# Fitting a minibinder to a helical face of a thaumarchaeote restriction endonuclease

The site on this restriction endonuclease, from a Marine Group I thaumarchaeote, posed a problem of mixed chemistry. Its helices displayed aliphatic, aromatic and sulfur-containing side chains alongside lysine and arginine, so a binder had to cover a greasy, uneven surface while accommodating charges that prefer water.

The target sequence, possibly a single domain of the enzyme: MKEEQLFDPMIAYLEKEGYSILEQHRGHEHGTDIVATKDGHKFLLELKGDPSDIAWFGALIYQIMKNIDGTSSDKYILVVSENYRKYAARCRFPLQKLSIMVYIVNENGVELFF

The starting minibinder, 76 residues long: NEEEEEEEEEEELEEFIEELEEEGKTKKARTLRFLLKIKKELFKEIRKSPPGSKKAEILKAQLEVINILIEEYKNQ

This is the structural model for those sequences.
């Protein structure tokens, strides 16, 4: 699934799970791809779709990690297409240390991977 | 020590990248150079951080992610 195709399933999932969508930035728009709130917490979501590329996965994680300084209460979510599953799986342990949640979006829906 | 080990890893990776460039594997070399740049920046920030701090632990987890991706891509 291309990145643009991830948005609508993910937004529908978030709304069903009780999130409120504050912002979304599609295509070449600047800013965090999706900003949402739930239970008084702000969630910053970065979406990446096909083609899968390990350099893009690394750049995506680096962009998120630069904002984690230990002083913010913001929460971070990666939303990736099925073809990124293998890279997310390889990085599970350190990503969990960073409290980064990972969702996978495919033809069957949205899966909380960890 | 950790600084010497990191410098050694960075030099070995740089040499690997130079070999790729000589072999004409430009895309793979460019990707690894990008990851190496991140690796260097992360280690630099670790050195600036108080040892054992939460900031240092966060940066070390970030470096662990980057090192995993470097190894995964080297073997593709």
């Amino acid at each position: 699934m291309k990145e643009e195709q991830l948005f609508d399933p993910m937004i529908a999932y978030l709304e069903k799970e009780g999130y409120s969508i504050l912002e979304q930035h599609r295509g070449h728009e600047h800013g965090t791809d999706i900003v949402a709130t739930k239970d008084g917490h702000k969630f910053l979501l970065e979406l990446k779709g096909d083609p899968s590329d390990i350099a893009w996965f690394g750049a995506l994680i680096y962009q998120i990690m630069k904002n984690i300084d230990g002083t913010s209460s913001d929460k971070y979510i990666l939303v990736v297409s099925e073809n990124y599953r293998k890279y997310a799986a390889r990085c599970r342990f350190p990503l969990q240390k960073l409290s980064i949640m990972v969702y996978i979006v495919n033809e069957n829906g949205v899966e909380l991977f960890f | 020590n950790e600084e010497e080990e990191e410098e050694e890893e960075e030099e070995e990776l740089e040499e690997f990248i130079e070999e790729l460039e000589e072999e004409g594997k430009t895309k793979k070399a460019r990707t690894l150079r990008f990851l190496l740049k991140i690796k260097k920046e992360l280690f630099k920030e670790i050195r600036k951080s108080p040892p054992g701090s939460k900031k240092a632990e966060i940066l070390k987890a970030q470096l662990e992610v980057i090192n995993i991706l470097i190894e995964e891509y080297k073997n593709q």

All structures and binding effects described here were predicted by computation, and none was measured in an experiment. A script chose the replacements, and each mutant was compared with its parent sequence, meaning the best design up to that point.

In the starting model, binder helix 2 lay against target A55, A59 and Y62. Binder helix 3 ran from target I68 and L98, past P94 and C91, to I54.

## E41→L and L69→N

The pair E41→L and L69→N was predicted to destabilize the complex and was dropped. Binder position 41, in helix 2, only grazed target Y62 with either side chain. In helix 3, L69 had packed against target I54, F57 and C91. Asparagine hydrogen-bonded to the I54 backbone and touched I54 and G58, but left F57 and C91. Helix 2 gained some packing, while binder V65 and I68 lost some. A polar amide was probably a poor substitute for leucine here, although the replacements were not separated.

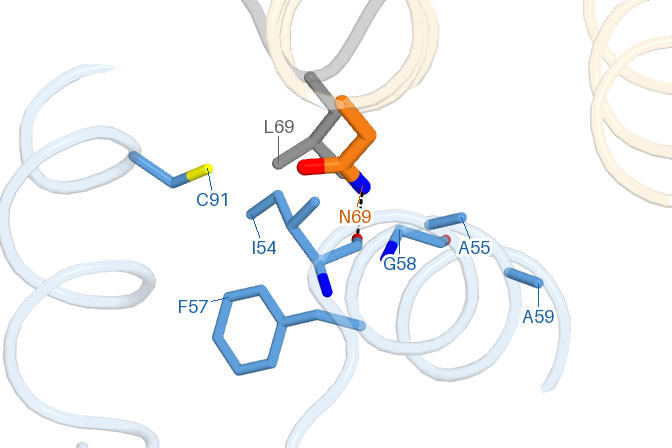
L69→N near target I54, F57, G58 and C91, with the old side chain in gray, the new one in orange and target residues in blue. These views use one predicted model apiece and draw its polar contacts as dashes; the text follows the consensus of the predictions, so the two can differ.

## L42→I and E72→R

The mutant carrying L42→I and E72→R was inferior by the score, so the parent sequence stayed. Binder L42 had rested on target Y62, while binder E72 had packed on target I54 and formed a salt bridge with R90. The mutant could not be placed reliably, leaving its contacts unknown. Repulsion between the new arginine and target R90 was plausible, but the altered branching at position 42 could also have contributed.

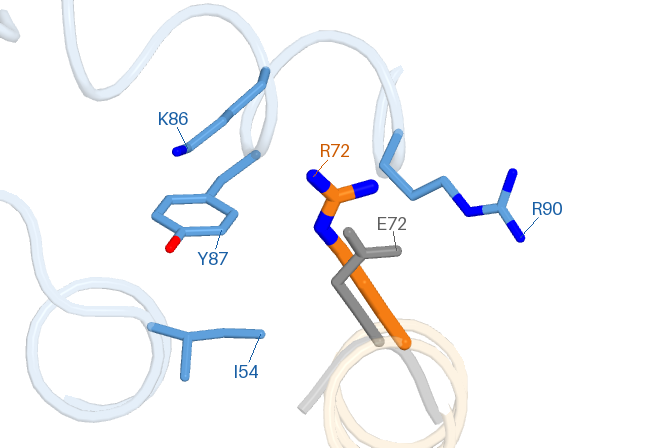
E72→R with target I54, K86, Y87 and R90.

## V65→A

With V65→A, the modelled interface improved, and this mutant became the parent sequence. Valine, in the middle of helix 3, had contacted target I61, C91, P94 and L95. Alanine kept I61 and P94, and binder L69 now reached target Y87. Since the smaller residue fared better while touching less, space here was probably tight, and a methyl group may have let the helix settle more comfortably. Alanine also suits a helix better than β-branched valine does.

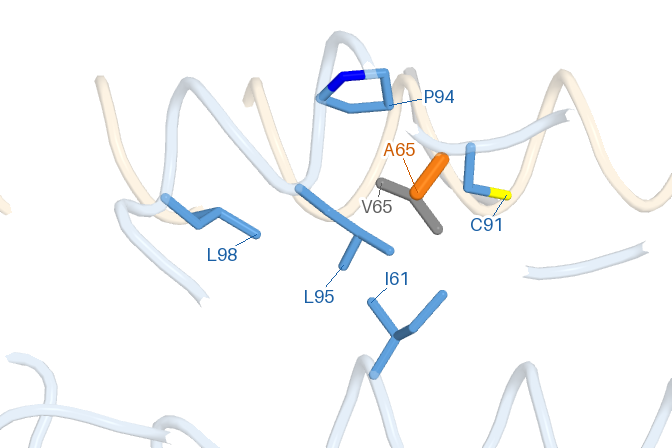
V65→A among target I61, C91, P94 and L95.

## F34→M and Y73→A

Together, F34→M and Y73→A were expected to enhance affinity greatly, and both were carried forward. In helix 2, F34 had lain on target A55 and A59, whereas the flexible methionine lay on A55 and W56. At the end of helix 3, alanine preserved the contact that tyrosine had made with target I54. Binder L35, I38 and A65 gained packing on target A55, A59 and C91 respectively, though binder L69 lost target Y87. Shedding aromatic bulk may have let both helices sit closer, but neither replacement could be credited alone.

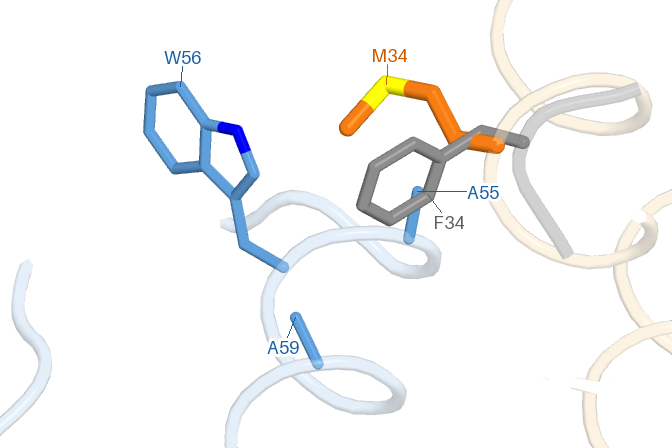
F34→M beside target A55, W56 and A59.

## L69→M and E72→N

Combining L69→M with E72→N made the modelled interface deteriorate sharply, and neither was kept. In the parent sequence, L69 covered target I54, F57 and C91, and E72 lay against target I54 and Y87 while pairing with R90. No trustworthy arrangement emerged for the mutant. Methionine is hydrophobic but lacks leucine's branched shape, and neutral asparagine cannot form a salt bridge, so either loss might have mattered.

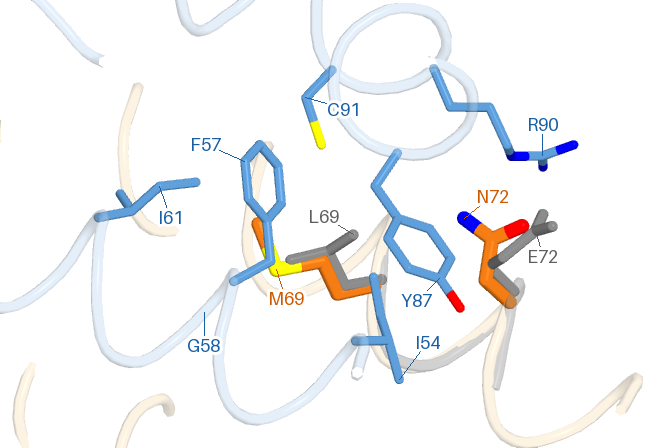
L69→M and E72→N with target I54, F57, Y87, R90 and C91.

## L69→E

On its own, L69→E was predicted to destabilize the complex severely and was rejected. The binding geometry became too uncertain to show what took the place of leucine's packing on target I54, F57 and C91. The likely difficulty was the cost of stripping water from a carboxylate to set it against that nonpolar patch.

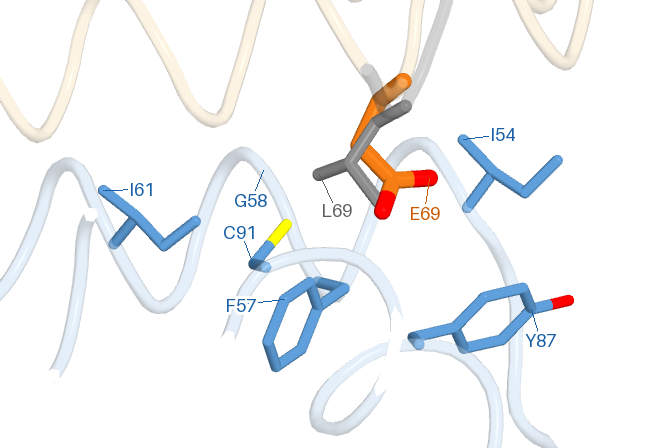
L69→E facing target I54, F57, I61 and C91.

## I58→L

The replacement I58→L left the score essentially unchanged and was not adopted. Early in helix 3, isoleucine had touched target M65 and L98. Leucine retained only L98, while farther along binder E72 added packing on target R90. The two isomers apparently served about equally well at this end of the site.

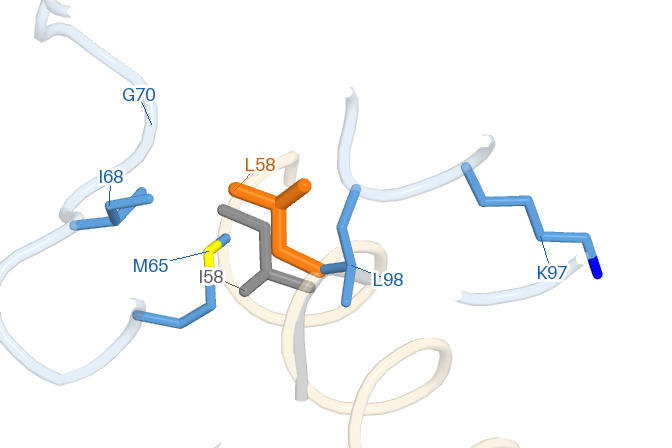
I58→L near target M65, I68 and L98.

## L69→F

The L69→F mutant was far inferior by the score, and leucine remained. The prediction gave no dependable placement for the binder. Phenylalanine would have offered target I54, F57 and C91 a nonpolar partner, so hydrophobicity alone seemed insufficient. Its rigid ring may have been too large or too flat for the space that leucine occupied.

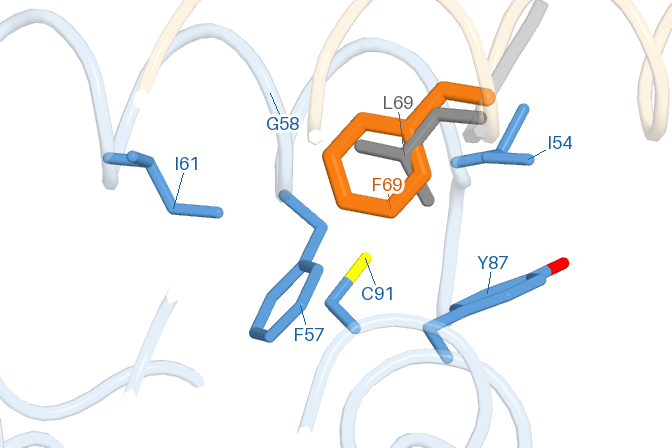
L69→F with target I54, F57, Y87 and C91.

## K48→E, K54→L and Q62→T

The combination of K48→E, K54→L and Q62→T was predicted to stabilize the complex, and all three entered the parent sequence. Binder position 48, in helix 2, made no lasting contact before or after. At position 54, in helix 3, an unengaged lysine gave way to a leucine that lay on target G70.

Binder Q62 had hydrogen-bonded to the backbone of target I61 and Y62 and packed on M65 and L98. The shorter threonine gave up those bonds and packed on Y62 and M65, and binder L59 also came to rest on target M65. Added nonpolar packing may have outweighed the lost hydrogen bonds, but each replacement's share remained unknown.

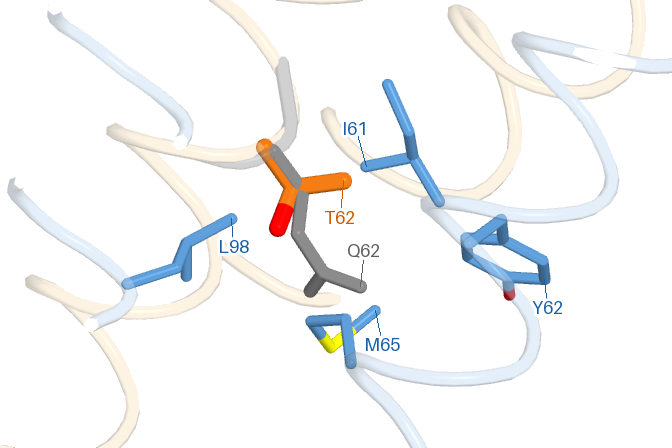
Q62→T beside target I61, Y62, M65 and L98.

## L54→H and E72→D

With L54→H and E72→D, expected affinity stayed about the same, and the parent sequence was retained. Histidine only brushed target G70, where leucine had packed. Aspartate lost glutamate's contacts with target I54 and Y87, but lay against R90 and preserved the salt bridge. Target Y87 gained packing from binder L69 and lost a hydrogen bond from binder Q76. The result suggested that charge mattered more than reach at position 72.

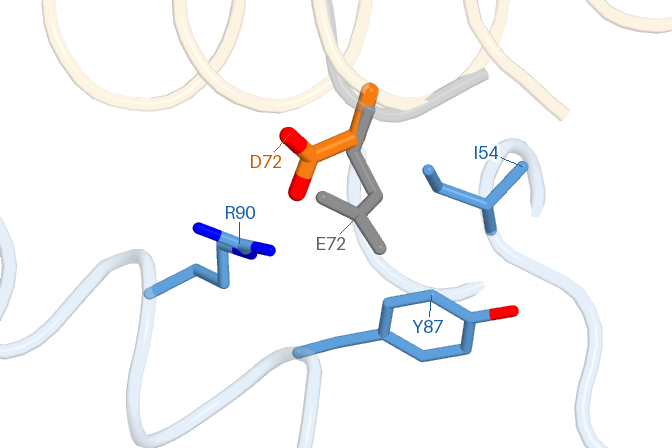
E72→D with target I54, Y87 and R90.

## L59→A

The modelled interface neither improved nor deteriorated appreciably with L59→A, which was not kept. Shortening this helix 3 side chain removed its contact with target M65. Binder A65 also lost target I61, while binder L69 gained target Y87. The leucine seemed dispensable, perhaps because binder I58 and T62 also covered M65.

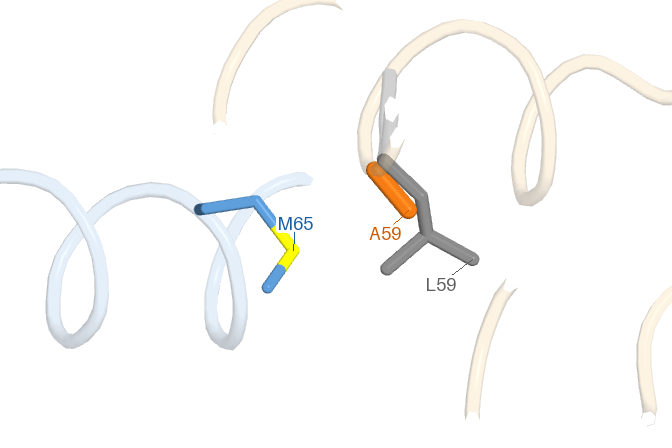
L59→A next to target M65.

## T31→N, I58→L and A61→I

The mutant with T31→N, I58→L and A61→I was level with the parent sequence by the score and did not displace it. In helix 2, N31 packed on target I54 and A55, which threonine had only skimmed. In helix 3, L58 added target I68 to M65 and L98, and the new isoleucine at 61 added target P94 to K97 and L98. The contacts did not explain why broader coverage brought no benefit.

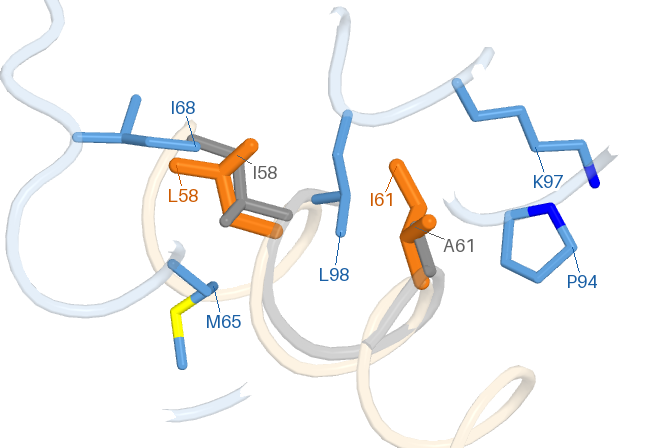
I58→L and A61→I with target M65, I68, P94, K97 and L98.

## T31→N and A61→I

Applied as a pair, T31→N and A61→I were predicted to leave the complex about as stable as before, and were set aside. Asparagine again met target I54 and A55, and isoleucine again reached target P94. Meanwhile binder T62 lost target Y62, and binder I68 lost target C91. Local gains may have been offset by looser packing elsewhere along helix 3.

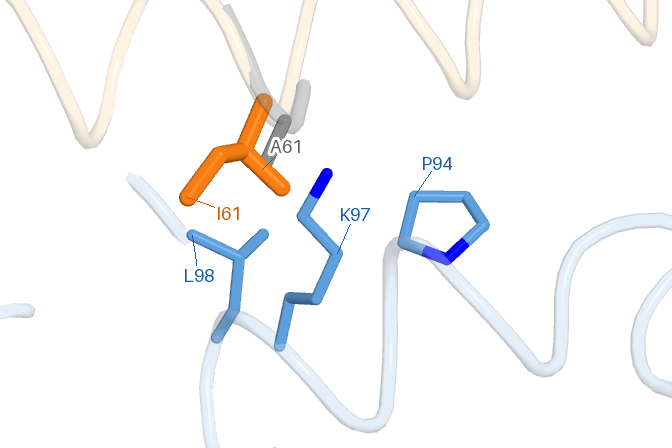
A61→I beside target P94, K97 and L98.

## R30→K and T31→N

Introducing R30→K with T31→N had no clear effect on expected affinity, so the parent sequence stood. Binder position 30 remained positively charged and without a persistent target partner. N31 made the same contacts with target I54 and A55, this time with no losses elsewhere, which suggested that this extra packing was worth little.

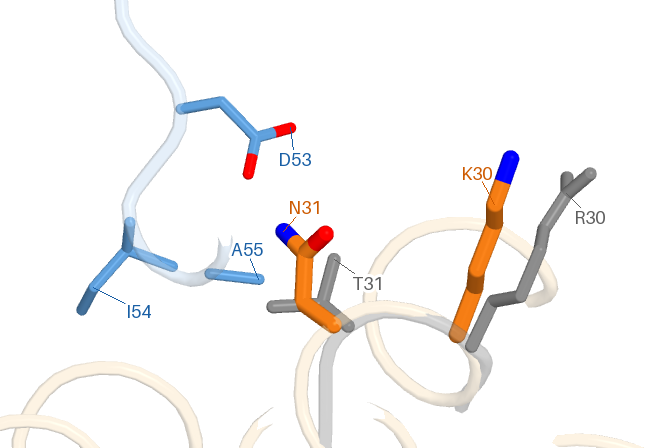
T31→N and R30→K with target D53, I54 and A55.

## T31→N, E57→N and A61→I

The modelled interface held roughly steady with T31→N, E57→N and A61→I, and none was carried forward. Binder position 57, in helix 3, did not consistently engage the target as either acid or amide. The other replacements repeated their added packing on target I54, A55 and P94, while binder T62, E64 and I68 lost packing on target Y62, P94 and C91 respectively. Contact seemed to have been redistributed without net gain.

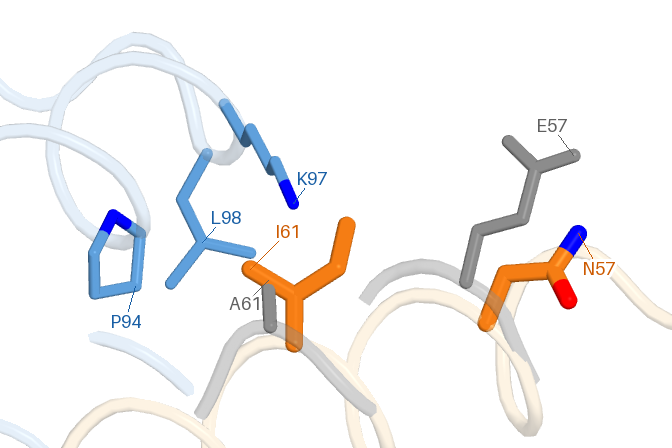
A61→I and E57→N with target P94, K97 and L98.

## L35→W and A65→F

Together, L35→W and A65→F were expected to reduce affinity greatly and were discarded. Tryptophan, in helix 2, touched target A55 just as leucine had. Phenylalanine kept alanine's contacts with target I61, C91 and P94 and extended to F57 and G58, and binder L69 also reached G58. However, binder M34 lost target A55, binder I38 lost target A59, and binder E45 lost its hydrogen bond to target Y62. The added bulk may have propped helix 2 away from the surface. That agreed with the earlier preference for alanine over valine at 65, although tryptophan could have shared the responsibility.

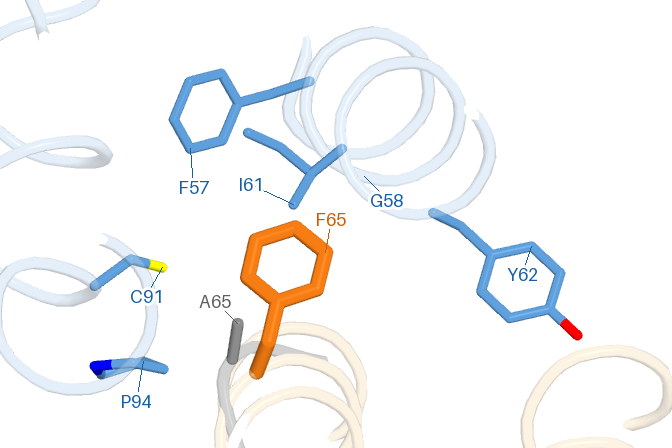
A65→F among target F57, G58, I61, C91 and P94.

## L42→Y

With L42→Y alone, the modelled interface deteriorated markedly, and the parent sequence was kept. Leucine had packed on target Y62, and tyrosine reached both Y62 and M65. Binder E41 gained contact with target Y62, while binder T62 shifted from target Y62 to I61. These contacts did not account for so large a decline, though crowding between the binder's helices or a poorly accommodated hydroxyl was possible.

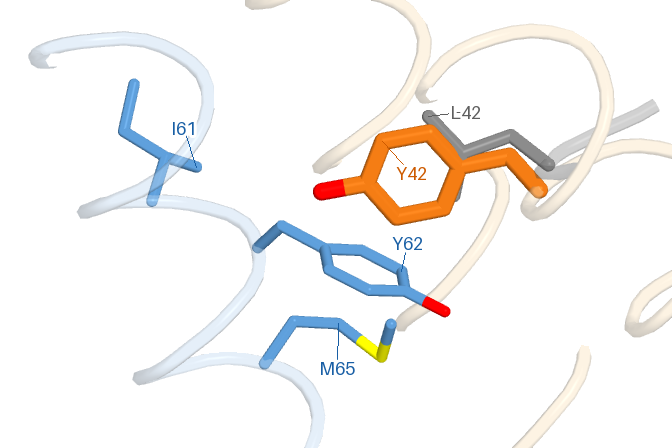
L42→Y near target I61, Y62 and M65.

## The design with F34→M, K48→E, K54→L, Q62→T, V65→A and Y73→A

The best design overall carried these six replacements. It was far superior to the starting design by the score, and its interface was predicted with confidence.

Its sequence: NEEEEEEEEEEELEEFIEELEEEGKTKKARTLRMLLKIKKELFKEIRESPPGSLKAEILKATLEAINILIEEAKNQ

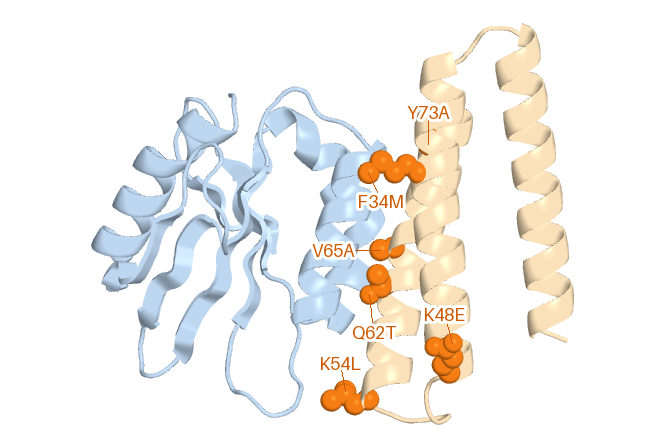
The whole final complex, with the target in pale blue, the binder in pale orange and side chains that differ from the start as orange spheres.

## What the predictions favored against this target

Helix 3 carried most of the modelled interface. The predictions favored leucine at binder position 69, against target I54, F57 and C91, and a small residue at 65, over target I61, C91 and P94. An acid at 72, long or short, paired with target R90, and binder E64 paired with target K97. Binder I58, A61 and I68 extended the nonpolar face. On helix 2, I38 and L42 covered target Y62, while E45 hydrogen-bonded to it and formed a salt bridge with target K66.

Methionine at 34 and alanine at 73 were favored as a pair over aromatic residues, and E48, L54 and T62 were favored as a group. The variations tried at binder positions 30, 31, 57, 58, 59 and 61 made little difference.

The clearest things to avoid were a negative charge or an aromatic ring at 69 and tyrosine at 42. Combined replacements also argued, less directly, against removing the acid at 72 or placing large rings at 35 and 65. Overall, the predictions favored a compact, largely aliphatic binder face, with acids positioned to meet the target's basic residues.